Interviewer: The target is a carrier domain-containing protein from Acanthopleuribacteraceae.

Target sequence: MRNVPELAALAERVEAIIRDNTDKDQSIPHNIPLIKEAGLDSLDMIETSFALEEFFGFQFSDQNAIESLADRLEEGMLIDETASLTPLGREMVQKRMPELAHVDLPDPLRMVELQQYYTVETFARLMREFYLAAPDTCPESGEAVVLDGFKIVTVESRRTVEVPTGDQLIEAWVTKTAEELKQRA

Starting minibinder: SVMDIFIRRMKMALSYFKREAMIAILEYRDNGGNLDDLIEALEDIEQAFENFIKAMEREARKLKRENEDDGGDDEADEELDAVLRILRRRRRR

Predicted starting complex, target first:
């Protein structure tokens, strides 16, 4: 059964977790950069990542998908010799992170700076990827898989269902995207 | 496991600190090479790392107390002891 939380519901939960983690009283717009415009620092982002893993029960990757894609491709295709994104690299950022369409990214943008522009919606979309990857039926029990709030569980026994890790999700996306790019050449 | 969680969290934090260091280095390269600014940025990153290690130690000690209060899972207790041992060896005063 394809039962995925609404993106808006995920964003509201992500915002709540960030506010609790950083003691912010006011709501955070879901489309502004957290570091550049909402006052978070790197430690806040690290602790937010941990809080999200704990709440949702997912395993995040420590890798960035754009860097992983660049490593799979010919040198210079996505990241140039100045460590900045090429036009193709910026296209891949837009493909991977459509929520950044509303964000004023600098030009040139250095690859390592991308994390300074992550938004609440960035994390909400990351959570949604795990739900989209969840199986329709539990391979161990044969039970249908359903949502209980934000938890992915079996319908009868209510046991937590294993989903792919963040590393596995990035590898799948990189493999597919690299193949698509090679076919364009 | 508790050890797997610790390892993942350490790797995530190191990735953020690595990116922060690279940002500082690239600013130095691109903005005229002010060495004092680079040194200050790297010192700030070092302090943030130390604060992160202290926070992880506090969390591990909290989890150990909670495990003892709940009747004790011996495997979790042994892993938390190992985590605390690692964090203490890496902590600087």
């Amino acid at each position: 059964m394809r039962n995925v939380p609404e993106l808006a519901a995920l964003a509201e939960r992500v915002e709540a977790i960030i506010r609790d983690n950083t003691d912010k009283d006011q709501s955070i717009p879901h489309n502004i950069p957290l570091i550049k415009e909402a006052g978070l620092d790197s430690l806040d982002m690290i602790e937010t990542s941990f809080a999200l893993e704990e709440f949702f029960g997912f395993q995040f990757s420590d890798q960035n998908a754009i860097e992983s894609l660049a490593d799979r491709l010919e040198e210079g295709m996505l990241i140039d010799e100045t460590a900045s994104l090429t036009p193709l690299g910026r296209e891949m950022v837009q493909k991977r992170m459509p929520e950044l369409a509303h964000v004023d990214l600098p030009d040139p943008l250095r690859m390592v700076e991308l994390q300074q522009y992550y938004t609440v919606e960035t994390f909400a979309r990351l959570m949604r990827e795990f739900y989209l990857a969840a199986p329709d039926t539990c391979p161990e029990s044969g039970e249908a898989v359903v949502l209980d709030g934000f938890k992915i569980v079996t319908v009868e026994s209510r046991r937590t269902v294993e989903v792919p890790t963040g590393d596995q999700l990035i590898e799948a996306w990189v493999t597919k995207t690299a193949e698509e790019l090679k076919q364009r050449a | 496991s508790v050890m797997d969680i610790f390892i993942r969290r350490m790797k995530m934090a190191l990735s953020y600190f690595k990116r922060e260091a690279m940002i500082a280095i690239l600013e130095y390269r691109d903005n005229g090479g002010n060495l004092d600014d680079l040194i200050e940025a790297l010192e700030d990153i070092e302090q943030a790392f130390e604060n992160f290690i202290k926070a992880m130690e506090r969390e591990a000690r909290k989890l150990k107390r909670e495990n003892e209060d709940d009747g004790g899972d011996d495997e979790a207790d042994e892993e938390l002891d190992a985590v605390l041992r690692i964090l203490r060896r890496r902590r600087r005063r």

Designer: Every structure and binding effect discussed here is predicted by computation rather than measured.

Interviewer: What does F52H do to the starting binder?

Designer: It is predicted to diminish binding. Phe52, on the binder's second helix, rests against the target's Leu43, Ile46 and Phe50, while histidine reaches only Phe50. A smaller, more polar ring probably covers this hydrophobic patch less well. The starting design remains the template, the best so far.

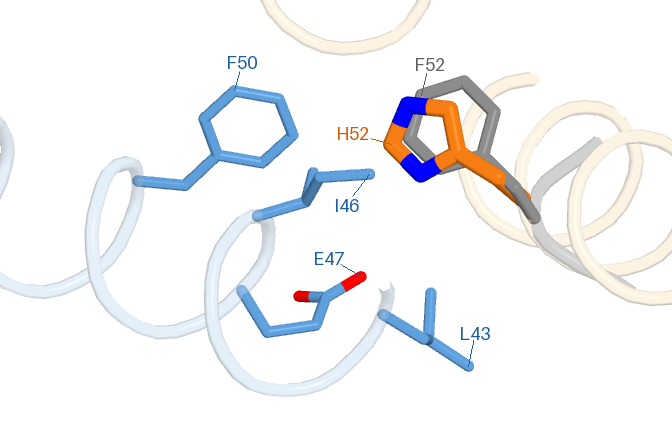
F52H beside the target's Leu43, Ile46 and Phe50, with the old side chain gray, the new one orange and target residues blue. In every panel, a dashed line is a polar contact in that particular model; the discussion ignores those that don't recur across predictions.

Interviewer: How about A13F+I23V+L26F+D30Y, on the first helix?

Designer: That candidate scores far below the template. Both phenylalanines find extra packing, but Val23 holds only the target's Val112, giving up Glu113 and Gln116, and Tyr30 forfeits the salt bridge to the target's Arg110. The binder's Met12, Tyr16 and Phe17 also lose contacts. Bulk at position 13 may shift the helix, though no edit can be blamed individually.

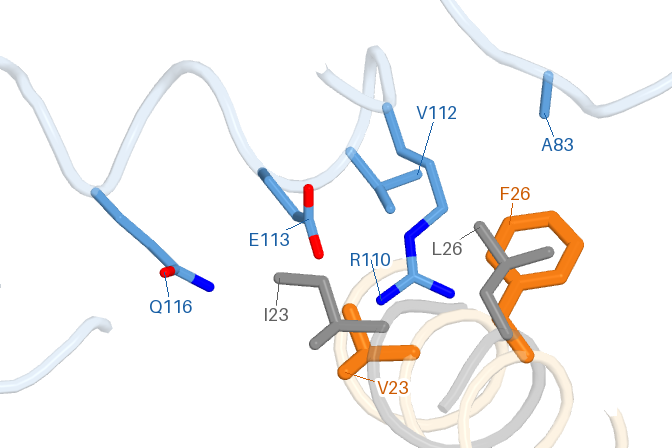
L26F and I23V near the target's Ala83, Arg110, Val112, Glu113 and Gln116.

Interviewer: And E27D alone?

Designer: Predicted binding is stronger, so this becomes the template. Like glutamate, the shorter aspartate pairs with the target's Arg110 and sits near its negatively charged Glu113. Elsewhere, the binder's Met12 gains a contact while its Lys11 and Glu20 lose some. The contacts don't clearly explain the gain.

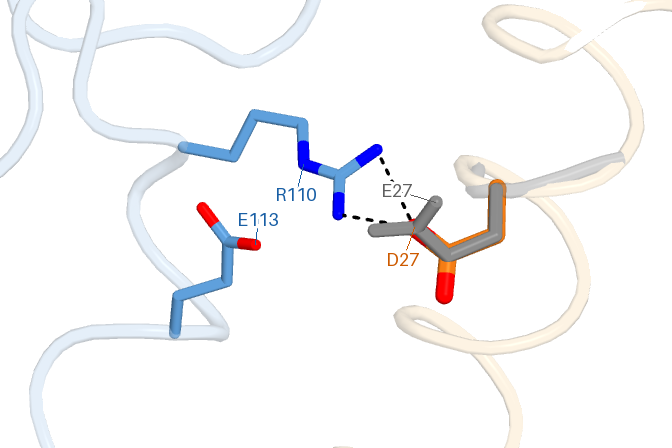
E27D with the target's Arg110 and Glu113.

Interviewer: What happens with Y16W?

Designer: It is predicted to boost binding, and it carries forward. Tyr16, midway along the first helix, lies against the target's Ser42, Met45, Ile46 and Gln115. Tryptophan keeps those, reaches Ile35 and Tyr118, and adds hydrogen bonds with Ser42 and Gln115. The larger ring seems to fill this largely hydrophobic site better.

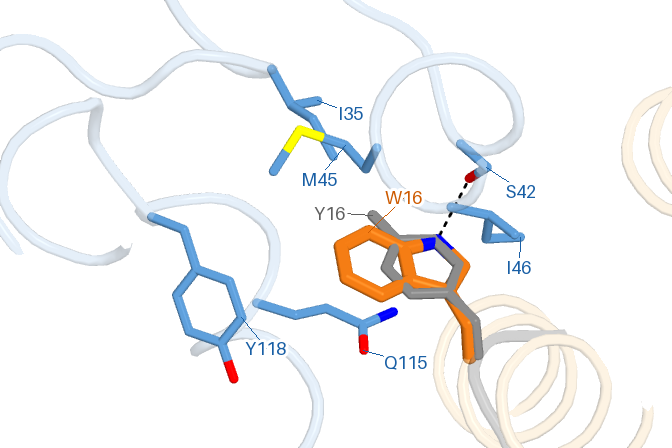
Y16W among the target's Ile35, Ser42, Met45, Ile46, Gln115 and Tyr118.

Interviewer: Where does F17L+R19Y+E20Q+R29L land?

Designer: It scores above the template and replaces it. Tyr19 trades arginine's salt bridge with the target's Glu67 for a hydrogen bond, and extends its packing to Glu67 and Met111. Gln20 rests on the target's Ser42, where glutamate had bonded to Gln115 and Gln116. Neither leucine keeps a lasting target contact, and the binder's Trp16 loses its hydrogen bonds. Tyrosine's broad ring may outweigh those losses, but its share isn't isolated.

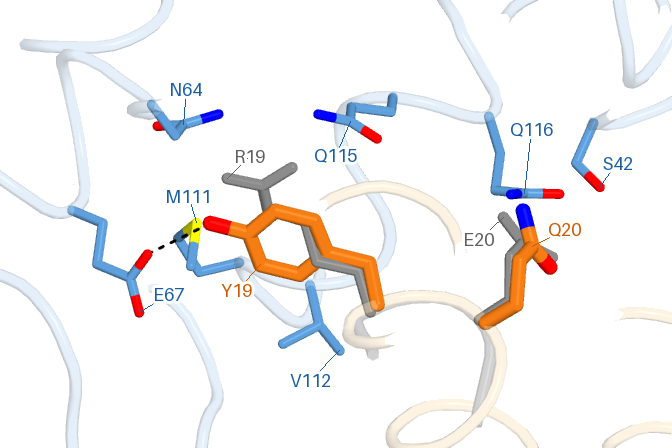
R19Y and E20Q near the target's Ser42, Glu67, Met111, Val112, Gln115 and Gln116.

Interviewer: What about K54I, on the second helix?

Designer: Predicted binding is about the same, and the template stays. Both side chains lean on the target's Leu43, so lysine's hydrocarbon stem may already supply what isoleucine offers.

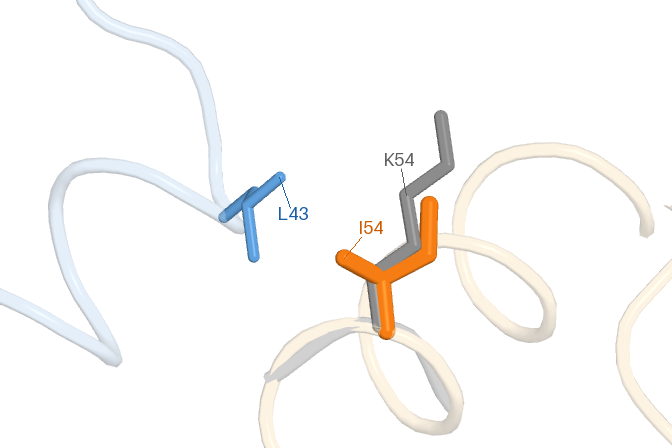
K54I beside the target's Leu43.

Interviewer: How does R9S+A13V+K54R+R58M fare?

Designer: Predicted binding is much weaker, with no reliable placement on the target. In the template, Arg9 lies on the target's Phe50 and pairs with Glu53, Ala13 meets Ile46, Lys54 meets Leu43, and Arg58 pairs with Glu47. Removing both salt bridges against an acidic helix could be costly, as could crowding at position 13, but new contacts can't be read.

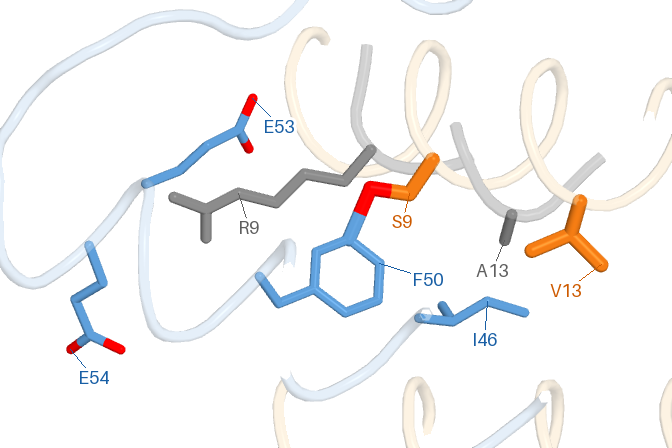
R9S and A13V with the target's Ile46, Phe50, Glu53 and Glu54.

Interviewer: And R9N+Y19D+D27Y+N51Q?

Designer: This one scores far below the template. Asn9 and Tyr27 lose the salt bridges to the target's Glu53 and Arg110, respectively. Asp19 lets go of the target's Glu67 and Met111, bringing negative charge to an already acidic area. Gln51 switches its hydrogen bond from the target's Ser42 to Asp41. Poorer charge matching is a plausible shared cause.

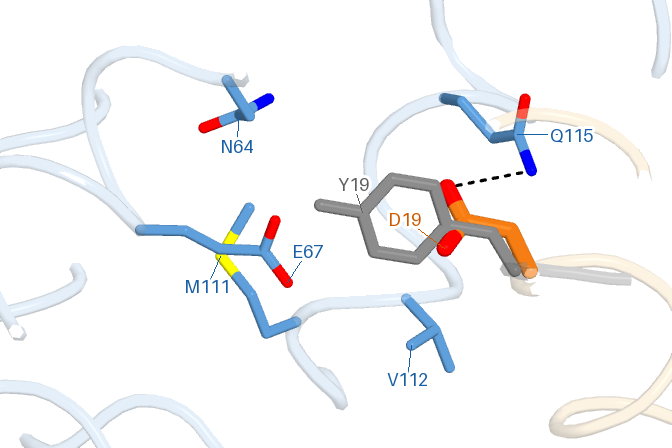
Y19D near the target's Glu67, Met111, Val112 and Gln115.

Interviewer: What does R58H change?

Designer: The candidate scores about level with the template, which keeps arginine. The salt bridge to the target's Glu47 becomes a hydrogen bond, suggesting that a polar partner is enough here.

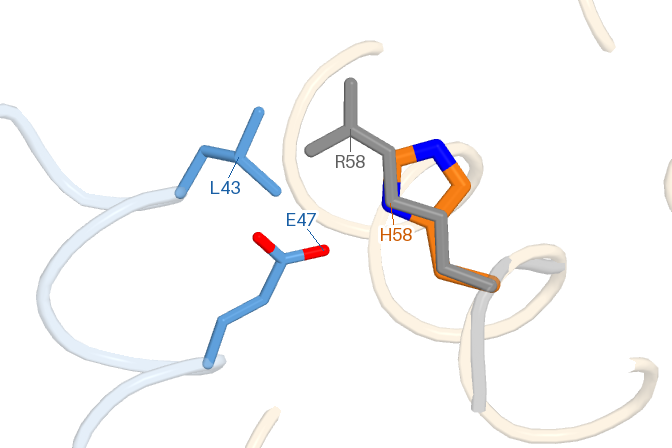
R58H with the target's Leu43 and Glu47.

Interviewer: What comes of R8Q+R9Q+Q20F+M56Q?

Designer: The combination is predicted to diminish binding sharply, and its position on the target is uncertain. It removes both arginines that pair with the target's Glu53, makes a hydrophobic contact with its Phe50 polar at position 56, and puts a bulky ring where Gln20 met its Ser42. Any of these could contribute.

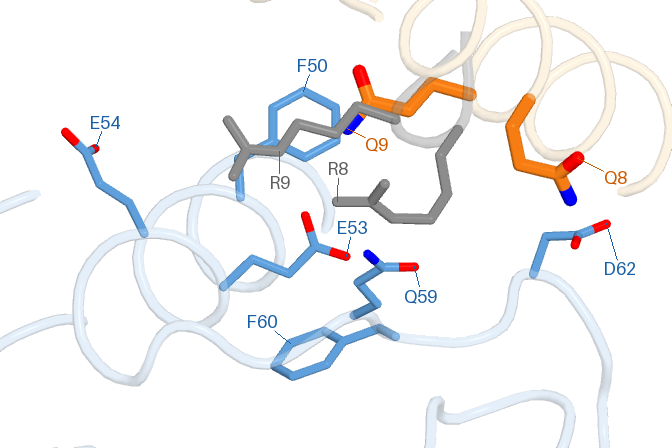
R8Q and R9Q, overlaid on the template's pose, near the target's Phe50, Glu53 and Gln59.

Interviewer: And R8H by itself?

Designer: Predicted binding hardly moves, so the template stands. Histidine still touches the target's Gln59 and replaces the salt bridge to Glu53 with a hydrogen bond. The binder's Arg9 remains, perhaps supplying enough positive charge.

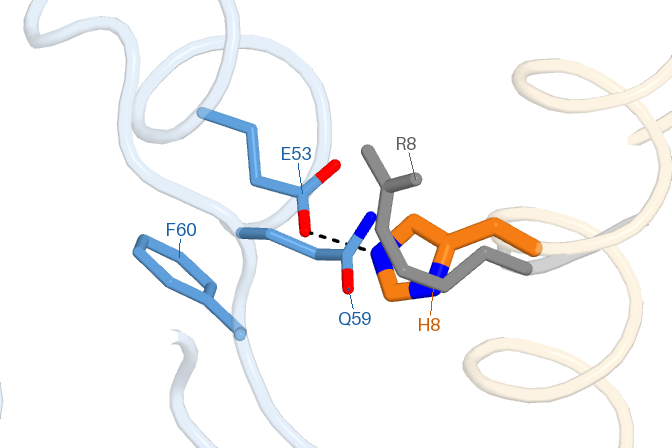
R8H beside the target's Glu53, Gln59 and Phe60.

Interviewer: How does R8N+W16F+N51D+E59A compare?

Designer: It scores below the template. Phe16 no longer reaches the target's Ile35 or Ser42, which fits the idea that this site favors a larger ring. However, Asn8 also drops the link to the target's Glu53, and Asp51 loses the hydrogen bond to its Ser42, so the cause is unresolved. Ala59 still touches the target's Phe50, as glutamate did.

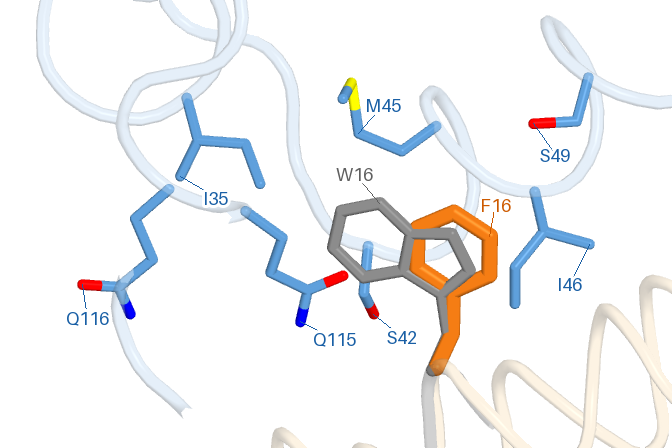
W16F among the target's Ile35, Ser42, Met45, Ile46 and Gln115.

Interviewer: What about K62R?

Designer: Predicted binding is essentially unchanged, and lysine stays. Arginine keeps the salt bridge to the target's Glu54 and adds packing there. The binder's Arg9 also engages that glutamate, but the binder's acidic Glu59 comes close too, possibly offsetting any benefit.

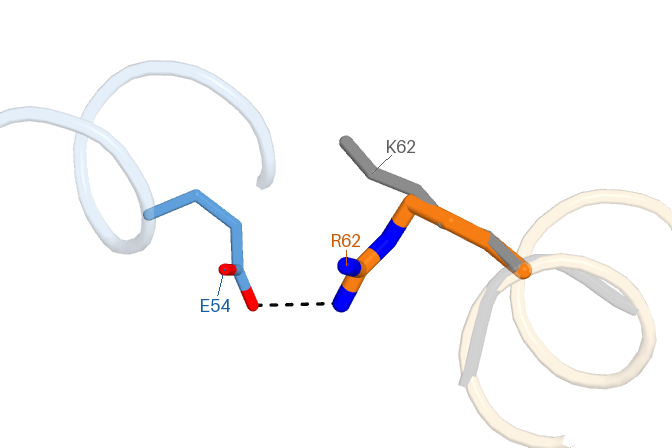
K62R with the target's Glu54.

Interviewer: And R9K+K18Y+Q20H+I23L?

Designer: Predicted binding is weaker. Lys9 and His20 preserve the earlier contacts at their positions. Tyr18 swaps a salt bridge with the target's Glu67 for packing on Val112, which Leu23 no longer touches. The binder's Asp27 also loses its pairing with the target's Arg110. Together these suggest a looser fit along this end of the first helix.

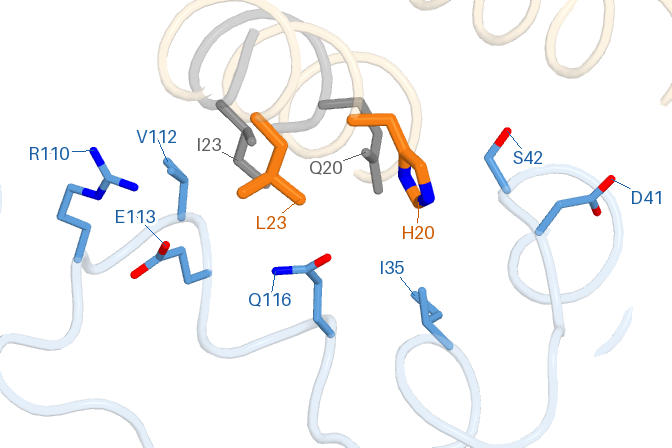
I23L and Q20H near the target's Ser42, Arg110, Val112, Glu113 and Gln116.

Interviewer: What does K11R do?

Designer: It scores much like the template and isn't adopted. Either long, positive side chain rests against the target's Asp62, with no new interaction.

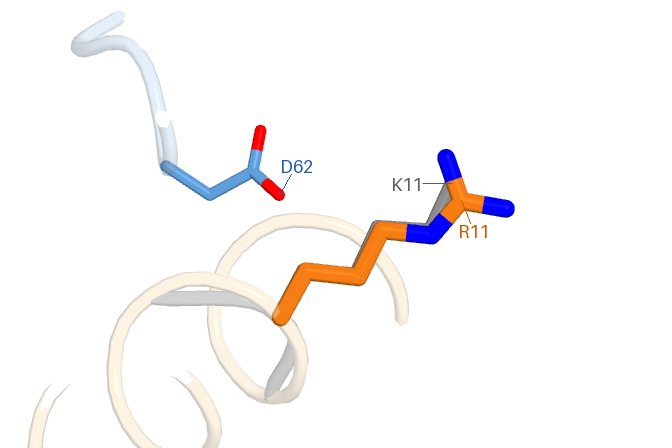
K11R beside the target's Asp62.

Interviewer: Which design comes out best overall?

Designer: The one carrying E27D+Y16W+F17L+R19Y+E20Q+R29L. Its predicted binding is far stronger than the starting binder's, and its interface is modelled with confidence.

Final sequence: SVMDIFIRRMKMALSWLKYQAMIAILDYLDNGGNLDDLIEALEDIEQAFENFIKAMEREARKLKRENEDDGGDDEADEELDAVLRILRRRRRR

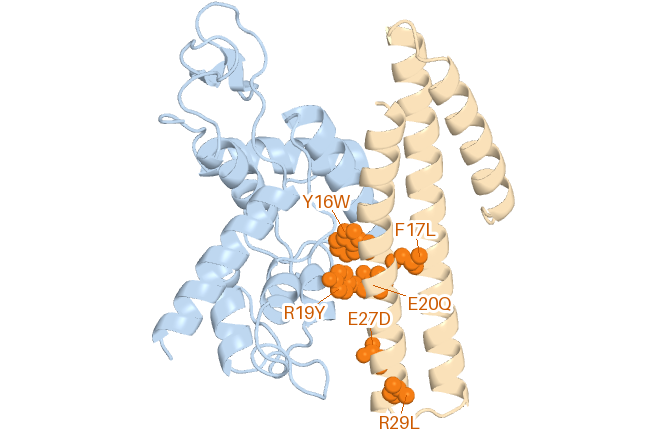
The whole final complex, with the target pale blue, the binder pale orange and side chains that differ from the start as orange spheres.

Interviewer: So what does this target want from a binder?

Designer: The predictions favor a hydrophobic center on the first helix: tryptophan at 16 against the target's Ile35, Met45 and Ile46, with Met12 on its Phe50 and Phe60. Phenylalanine is preferred to histidine at 52 on the second helix. Combined edits suggest keeping a small residue at 13, tyrosine at 19 and isoleucine at 23, the latter two against the target's Val112.

Around that center, they favor complementary charges: positive side chains at 9 and 18 for the target's Glu53 and Glu67, and aspartates at 27 and 30 for its Arg110. Binder positions 8, 11, 54, 58 and 62 each tolerate the single edit tried. The things to avoid appear to be a smaller ring at 16, an acid at 19 and removing several salt bridges together, although those warnings all come from candidates with multiple edits.